# Mutating a nanobody against a polymerase nucleotidyl transferase domain-containing protein

The surface covered by this nanobody combined a hydrophobic, partly aromatic helical face with a neighbouring strand, a short loop and scattered acidic side chains. It belonged to a polymerase nucleotidyl transferase domain-containing protein from Pseudomonadota.

Target sequence: MTKAEALERLRAREPELRQLGIMRLSIFGSTARDEARPDSDVDLVATVDYDAVRALGPFGFFGIEGRIEDMLGVKVDFMTEASLEPRLQAQVDRDRVHVF

Starting nanobody: QVQLVESGGGLVQPGGSLRLSCAASGFIFRVYDMTWVRQAPGKGPEWIATILPYDFTFYADSTKGRFTISRDNAKNTLYLQMTSLKPEDTALYYCARNGPRSLRLWAFDYRGPGTQVTVSS

Folding the sequences together gives this model.
Amino acid sequence: MTKAEALERLRAREPELRQLGIMRLSIFGSTARDEARPDSDVDLVATVDYDAVRALGPFGFFGIEGRIEDMLGVKVDFMTEASLEPRLQAQVDRDRVHVF
Amino acid sequence: QVQLVESGGGLVQPGGSLRLSCAASGFIFRVYDMTWVRQAPGKGPEWIATILPYDFTFYADSTKGRFTISRDNAKNTLYLQMTSLKPEDTALYYCARNGPRSLRLWAFDYRGPGTQVTVSS
């Protein structure tokens, strides 16, 4: 999936994504660099509202990645900012493309 | 190398309390989701609780209100405070690190050997 396609599809679903507790969303990795192959995962990083996360419960929260995969029609690697190791944080800081 | 070592198990009477510890090493503890799982003899594993970075927690219904998961990032230690213990809480309790995709409930990449908790009169 191209960066332009991913941005378009994700931005079209912003109300749904915010309802899942996503406050900020960025693309990074090969999609953000315009280097994605047709079978590449789309790498996403988000900040989340943990009160909304509490309301979802564990199955709702741990199901967010699958719901985004359904929205995009491709595999997604969804992460929170809080869970980034320093090496991965450096990659995200270098590559990130703002979605919302 | 990643290591997880549990302690604090033992024999306790019904209604009693125990605190389990899990000493972690070999990774940046504060950024990982950490989970307690228990397994009774002859049964499948049962998820108990998960703690995310910034101490946000989820609990299984079976132990909610009686068990509290917590962490001390300065000591690289995960805890499970258990109260109002019942015979059905008898199990091997182990801590697990959630894998690189931290948003998957059963995606553990490392676990400890466990500590036995036995609740009986």

All structures and outcomes here were predicted by a model, and none was measured. Residues are numbered sequentially along each chain, without an antibody numbering scheme. Each trial mutated the best nanobody so far, called the current lead.

## Trial 1: Phe58Leu

Phe58 in CDR2 lay against target Val53, Gly57, Pro58, Phe61 and Phe62. With leucine there, the nanobody was predicted to bind more weakly than the starting design. It could not be placed reliably, but leucine may have covered this broad hydrophobic patch less well than a ring.

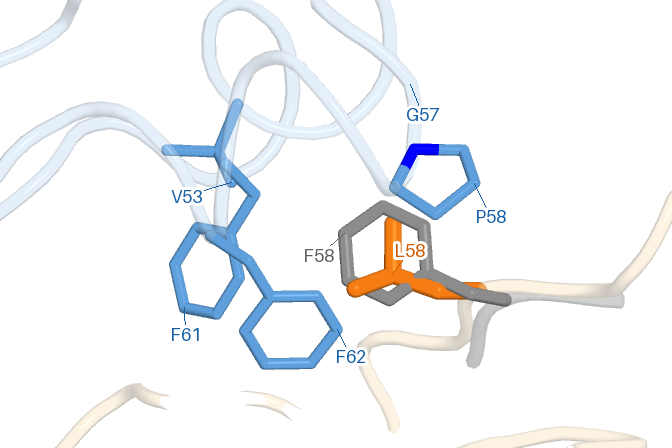
Phe58Leu beside target Val53, Pro58, Phe61 and Phe62, with the old side chain gray, the new one orange and target residues blue. Dashes in these pictures mark polar contacts in a single prediction; the text counts only contacts that most of the models share.

## Trial 2: Tyr32Phe

Tyr32 in CDR1 touched target Glu85 and hydrogen-bonded to it. Removing its hydroxyl weakened predicted binding. The resulting geometry was uncertain, although phenylalanine's inability to donate a side-chain hydrogen bond offered a plausible cause.

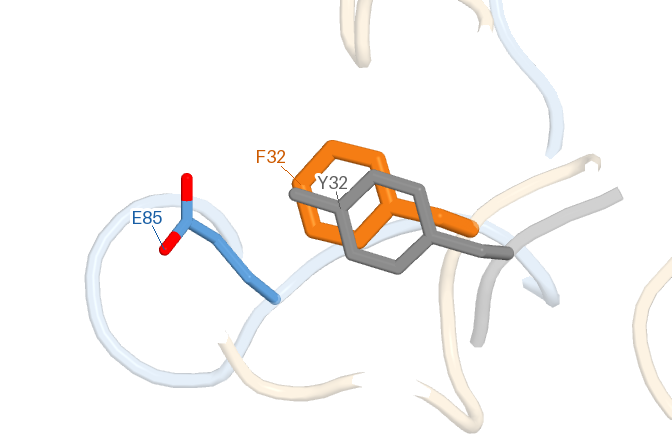
Tyr32Phe beside target Glu85.

## Trial 3: Ile28Thr, Phe58Leu and Leu103Thr

Ile28 in CDR1 touched target Pro86, Phe58 covered the helical patch, and Leu103 in CDR3 met target Phe61 and Phe78. The triple mutant was predicted to bind more weakly than the current lead. No dependable structure emerged. Phe58Leu, already unfavorable alone, may have contributed.

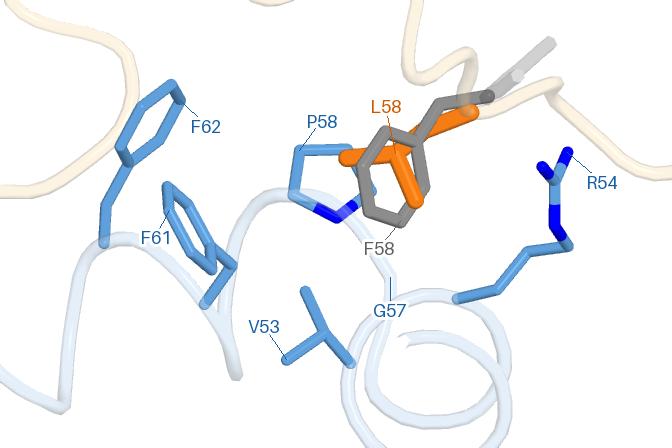
Phe58Leu with target Val53, Arg54, Pro58, Phe61 and Phe62.

## Trial 4: Leu103Thr

Leu103, resting against target Phe61 and Phe78, was now changed alone. This variant was predicted to bind far more tightly and became the current lead.

Thr103 kept both neighbours and added a backbone-to-backbone hydrogen bond with target Phe78. Elsewhere, binder Asp33 gained a hydrogen bond to target Ser83, framework Trp47 reached target Phe62, and binder Val31 shifted from target Ser83 to Leu84. A backbone bond needs no threonine hydroxyl, so the benefit probably came from how the loop and the whole nanobody settled.

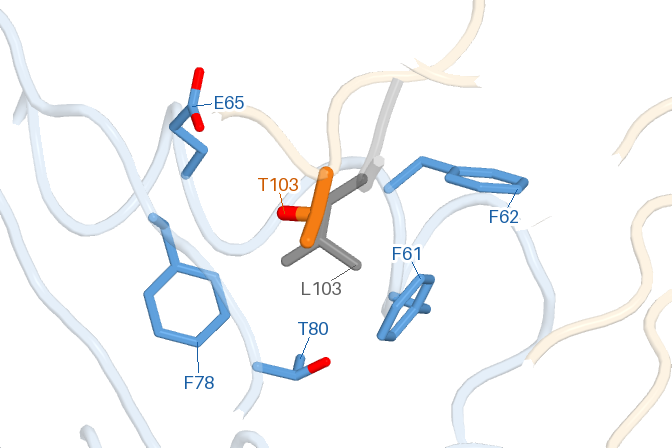
Leu103Thr among target Phe61, Phe62, Glu65 and Phe78.

## Trial 5: Ile28Phe

Ile28, next to target Pro86, was replaced by an aromatic residue. Predicted binding was far weaker than for the Thr103 lead. The ring touched target Glu85 and Pro86, but binder Asp33 and Pro53 lost target Ser83, and Trp47 lost target Phe62. The extra bulk may have displaced the surrounding interface.

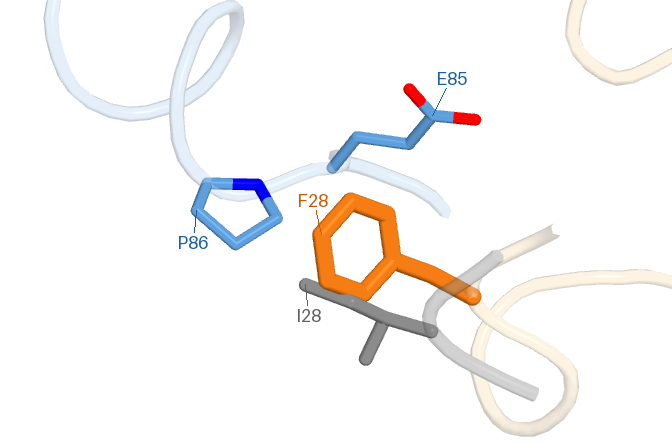
Ile28Phe beside target Glu85 and Pro86.

## Trial 6: Ile28Thr, Arg30Ser and Phe58Leu

Ile28 contacted target Pro86, Arg30 in CDR1 had no lasting partner, and Phe58 met target Val53, Gly57, Pro58 and Phe61. The combination was predicted to bind far more weakly. Its placement was unreliable, leaving reduced hydrophobic coverage as only a possible explanation.

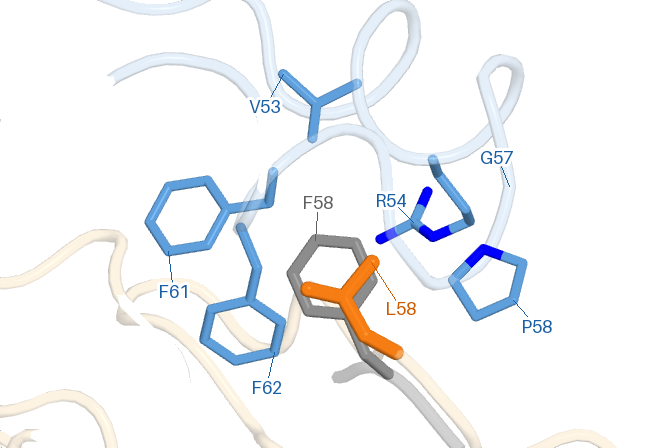
Phe58Leu facing target Val53, Gly57, Pro58 and Phe61.

## Trial 7: Ile28Leu, Phe58Trp and Arg104Leu

Ile28 and Phe58 occupied the same sites, while Arg104 in CDR3 formed salt bridges with target Glu65 and Glu69. Changing all three greatly weakened predicted binding and left no trustworthy structure. Leucine could not preserve the salt bridges, and tryptophan may have crowded the helix, but neither effect was isolated.

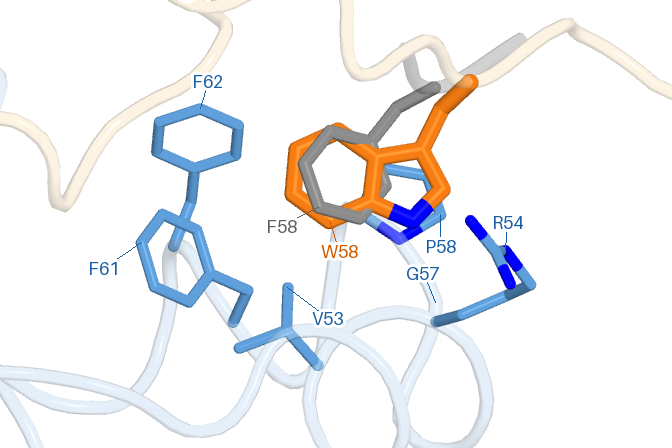
Phe58Trp with target Val53, Pro58, Phe61 and Phe62.

## Trial 8: Thr50Ile, Pro100Arg and Leu105Val

Thr50 in CDR2 and Leu105 in CDR3 both touched target Phe62, and Pro100 in CDR3 lay against target Leu88. The mutant was predicted to bind more weakly.

Ile50 reached target Pro58 as well as Phe62, Arg100 traded target Leu88 for a hydrogen bond to the Ser83 backbone, and Val105 made no consistent contact. Binder Asp33 also lost its bond to target Ser83. These losses apparently outweighed the gains.

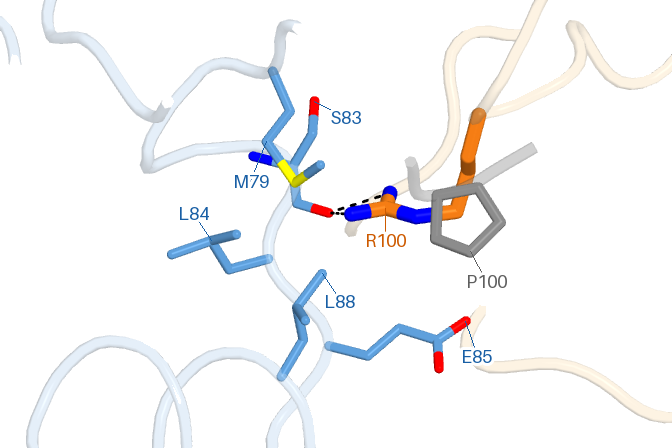
Pro100Arg near target Met79, Ser83 and Leu88.

## Trial 9: Arg101Ala

Arg101 in CDR3 formed salt bridges with target Asp43 and Asp77 and leaned against Met79 and Leu88. Shortening it to alanine gave a design predicted to bind far more weakly. Its position on the target was uncertain, but losing both the charge and the long aliphatic stem was a likely cause.

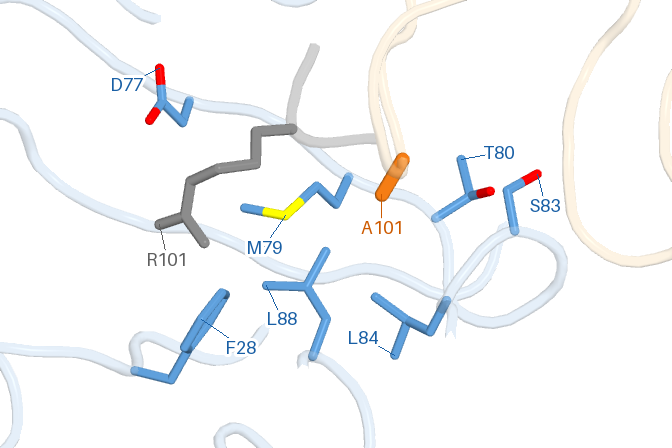
Arg101Ala, laid onto the earlier design's pose, near target Asp77, Met79 and Leu88.

## Trial 10: Val31Ile

Val31 in CDR1 sat against target Leu84 and Glu85. Adding one carbon made predicted binding far weaker. Ile31 moved from target Leu84 to Ser83, making a backbone hydrogen bond there, while binder Asp33 and Pro53 lost that serine. The site seemed to have little spare room.

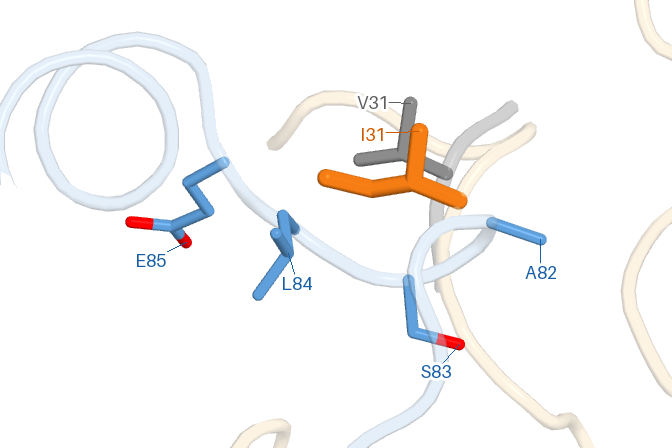
Val31Ile beside target Ser83, Leu84 and Glu85.

## Trial 11: Tyr54Leu

Tyr54 in CDR2 touched target Ala82. The leucine variant was predicted to bind about as tightly as the current lead, which was retained. Leu54 had no persistent partner, suggesting that the tyrosine contact contributed little.

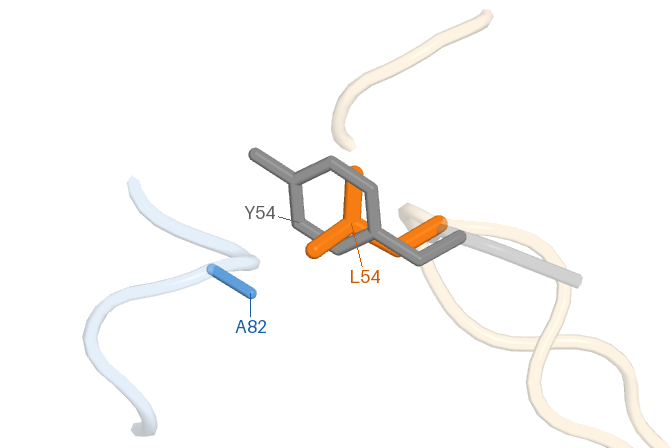
Tyr54Leu beside target Ala82.

## Trial 12: Thr57Ala, Arg101Tyr and Ser102Arg

Thr57 in CDR2 made a backbone hydrogen bond to target Arg54, Arg101 paired with target Asp43 and Asp77, and Ser102 in CDR3 hydrogen-bonded to target Glu65. Together, the mutations sharply weakened predicted binding.

Ala57 lost its contact, and Tyr101 kept target Met79 and Leu88 without the salt bridges. Arg102 bridged to target Glu65 and Asp77, while binder Asp33 lost target Ser83. Moving the positive charge along the loop apparently could not offset the combined losses.

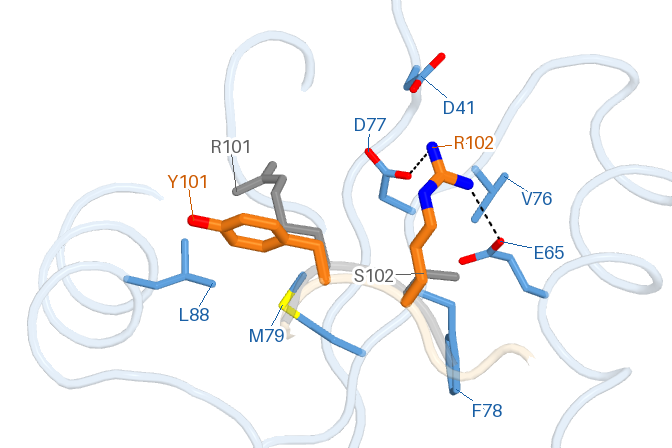
Arg101Tyr and Ser102Arg near target Glu65, Asp77, Met79 and Leu88.

## Trial 13: Leu52Phe

Leu52 in CDR2 contacted target Tyr50 and Phe61. With phenylalanine, the nanobody was predicted to bind far more weakly. The ring exchanged target Tyr50 for Phe62, while binder Arg101 lost target Asp43 and binder Ser102 lost target Glu65. Accommodating a larger residue may have disturbed CDR3.

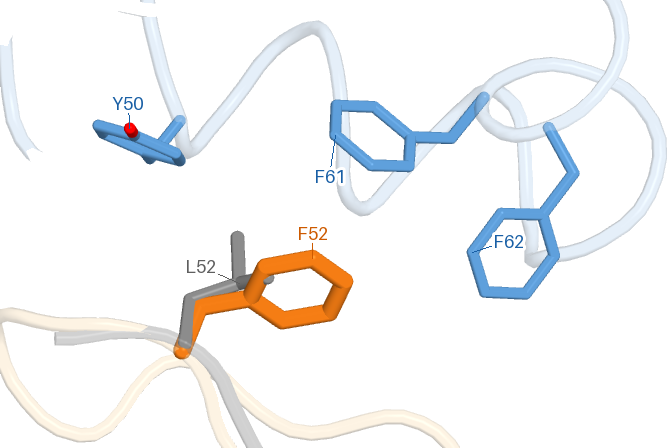
Leu52Phe among target Tyr50, Phe61 and Phe62.

## Trial 14: Pro53Glu

Pro53 in CDR2 rested on target Ala82 and Ser83. Glutamate brought a large drop in predicted affinity, with no reliable arrangement to inspect. It may have loosened the loop, and it added negative charge near an acidic surface.

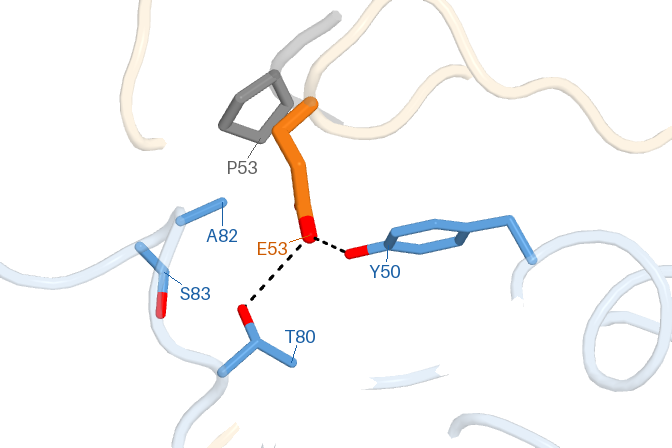
Pro53Glu near target Tyr50, Ala82 and Ser83.

## Trial 15: Gly99Asp, Thr103Leu and Leu105Met

Within CDR3, Gly99 had no regular partner, Thr103 met target Phe61 and Phe78, and Leu105 touched target Phe62. This variant was predicted to bind more tightly, and all three mutations passed into the current lead.

Met105 spread across target Pro58, Phe59 and Phe62, as suits a long, flexible hydrophobic chain. The restored Leu103 kept threonine's contacts, including the backbone bond with target Phe78, and added target Phe62 and a backbone hydrogen bond to Glu65. The Phe78 bond therefore did not require threonine. Asp99 made no stable contact, though it could have shaped the loop. Broader hydrophobic coverage plausibly helped, but no single mutation could be credited.

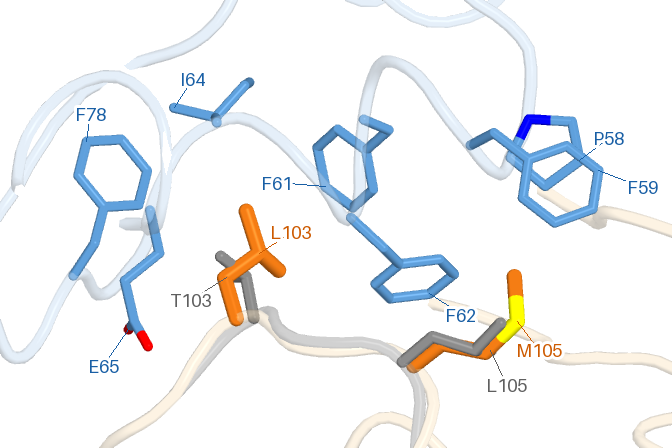
Thr103Leu and Leu105Met with target Pro58, Phe59, Phe61, Phe62, Glu65 and Phe78.

## Trial 16: Pro53Asn

In the new lead, Pro53 touched target Ser83. The asparagine variant was predicted to bind more weakly. Asn53 hydrogen-bonded to the backbone of target Ala82, but binder Val31, Asp33 and Arg101 lost target Leu84, Ser83 and Asp43, respectively. As with glutamate, giving up proline's rigidity may have been costly.

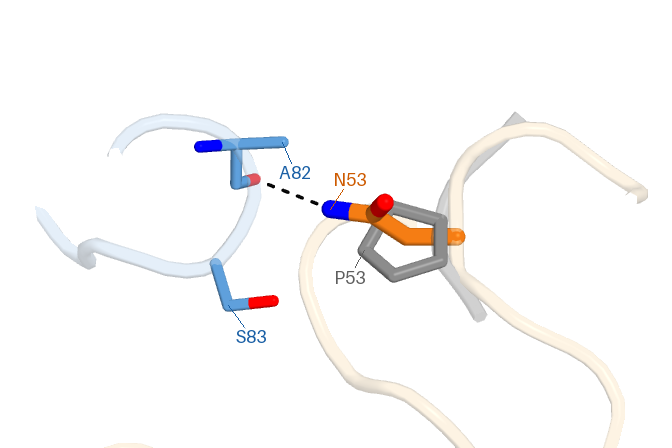
Pro53Asn beside target Ala82 and Ser83.

## Trial 17: Phe56Tyr, Arg104Lys and Met105Asn

Phe56 in CDR2 contacted target Tyr50, Val53 and Arg54. Arg104 paired with target Glu65 and Glu69, and Met105 covered target Pro58, Phe59 and Phe62. Predicted binding became far weaker, and the complex could not be modelled with confidence. Placing polar asparagine at a hydrophobic site was one possible cause.

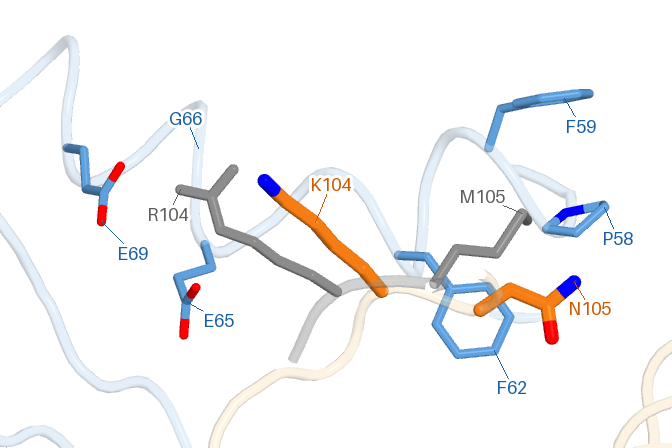
Arg104Lys and Met105Asn near target Phe59, Phe62, Glu65 and Glu69.

## Trial 18: Ile28Leu, Arg101Gly and Leu103Tyr

Ile28 touched target Pro86, Arg101 engaged target Asp43 and Leu88, and Leu103 sat among target Phe61, Phe62 and Phe78. The mutant was predicted to bind far more weakly.

Leu28 met target Glu85 and Pro86, while Gly101 only grazed target Glu65 and Asp77. Tyr103 kept the aromatic neighbours but lost the backbone bond with target Phe78, and binder Asp33 lost target Ser83. Removing Arg101 probably contributed, given the alanine result.

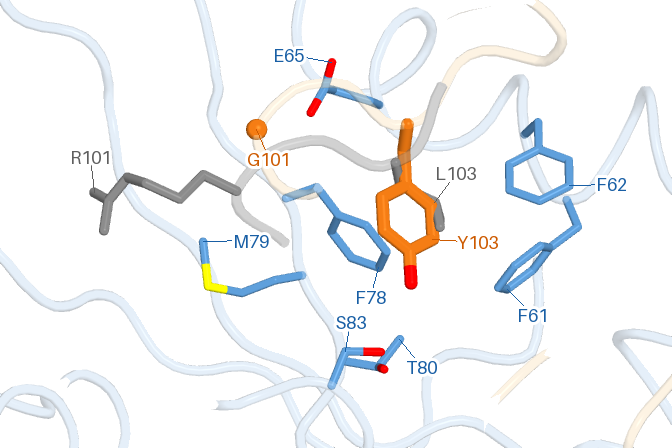
Leu103Tyr and Arg101Gly near target Phe61, Phe62, Glu65 and Phe78.

## The final design and what this target wants

The best design came from trial 15 and was predicted to bind far more tightly than the start, with a confidently modelled interface. Because position 103 had returned to leucine, it differed from the start only by Gly99Asp and Leu105Met.

Final nanobody: QVQLVESGGGLVQPGGSLRLSCAASGFIFRVYDMTWVRQAPGKGPEWIATILPYDFTFYADSTKGRFTISRDNAKNTLYLQMTSLKPEDTALYYCARNDPRSLRMWAFDYRGPGTQVTVSS

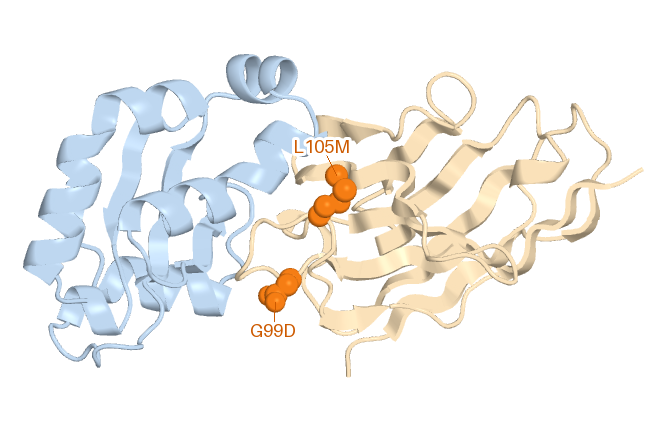
The final complex, with the target pale blue, the binder pale orange and the side chains changed by Gly99Asp and Leu105Met as orange spheres.

The predictions favored hydrophobic coverage of the target helices around Val53, Phe61 and Phe62, supplied by binder Leu52, Phe56, Phe58 and Met105. At binder position 103, either threonine or leucine served, depending on the surrounding sequence, and both improved leads had its backbone bond to target Phe78.

Beside that patch, the predictions favored arginine at binder position 101 for target Asp43 and, on less direct evidence, at 104 for target Glu65 and Glu69. The target loop around Ser83 suited binder Val31, Tyr32, Asp33 and Pro53, and loss of the Asp33 hydrogen bond repeatedly accompanied weaker predicted binding. Binder position 54 tolerated leucine.

The predictions disfavored extra bulk at binder positions 28, 31 and 52, leucine at 58, polar replacements for Pro53, and removal of the Tyr32 hydroxyl or the Arg101 side chain. A new local contact seldom made up for disturbing established ones elsewhere.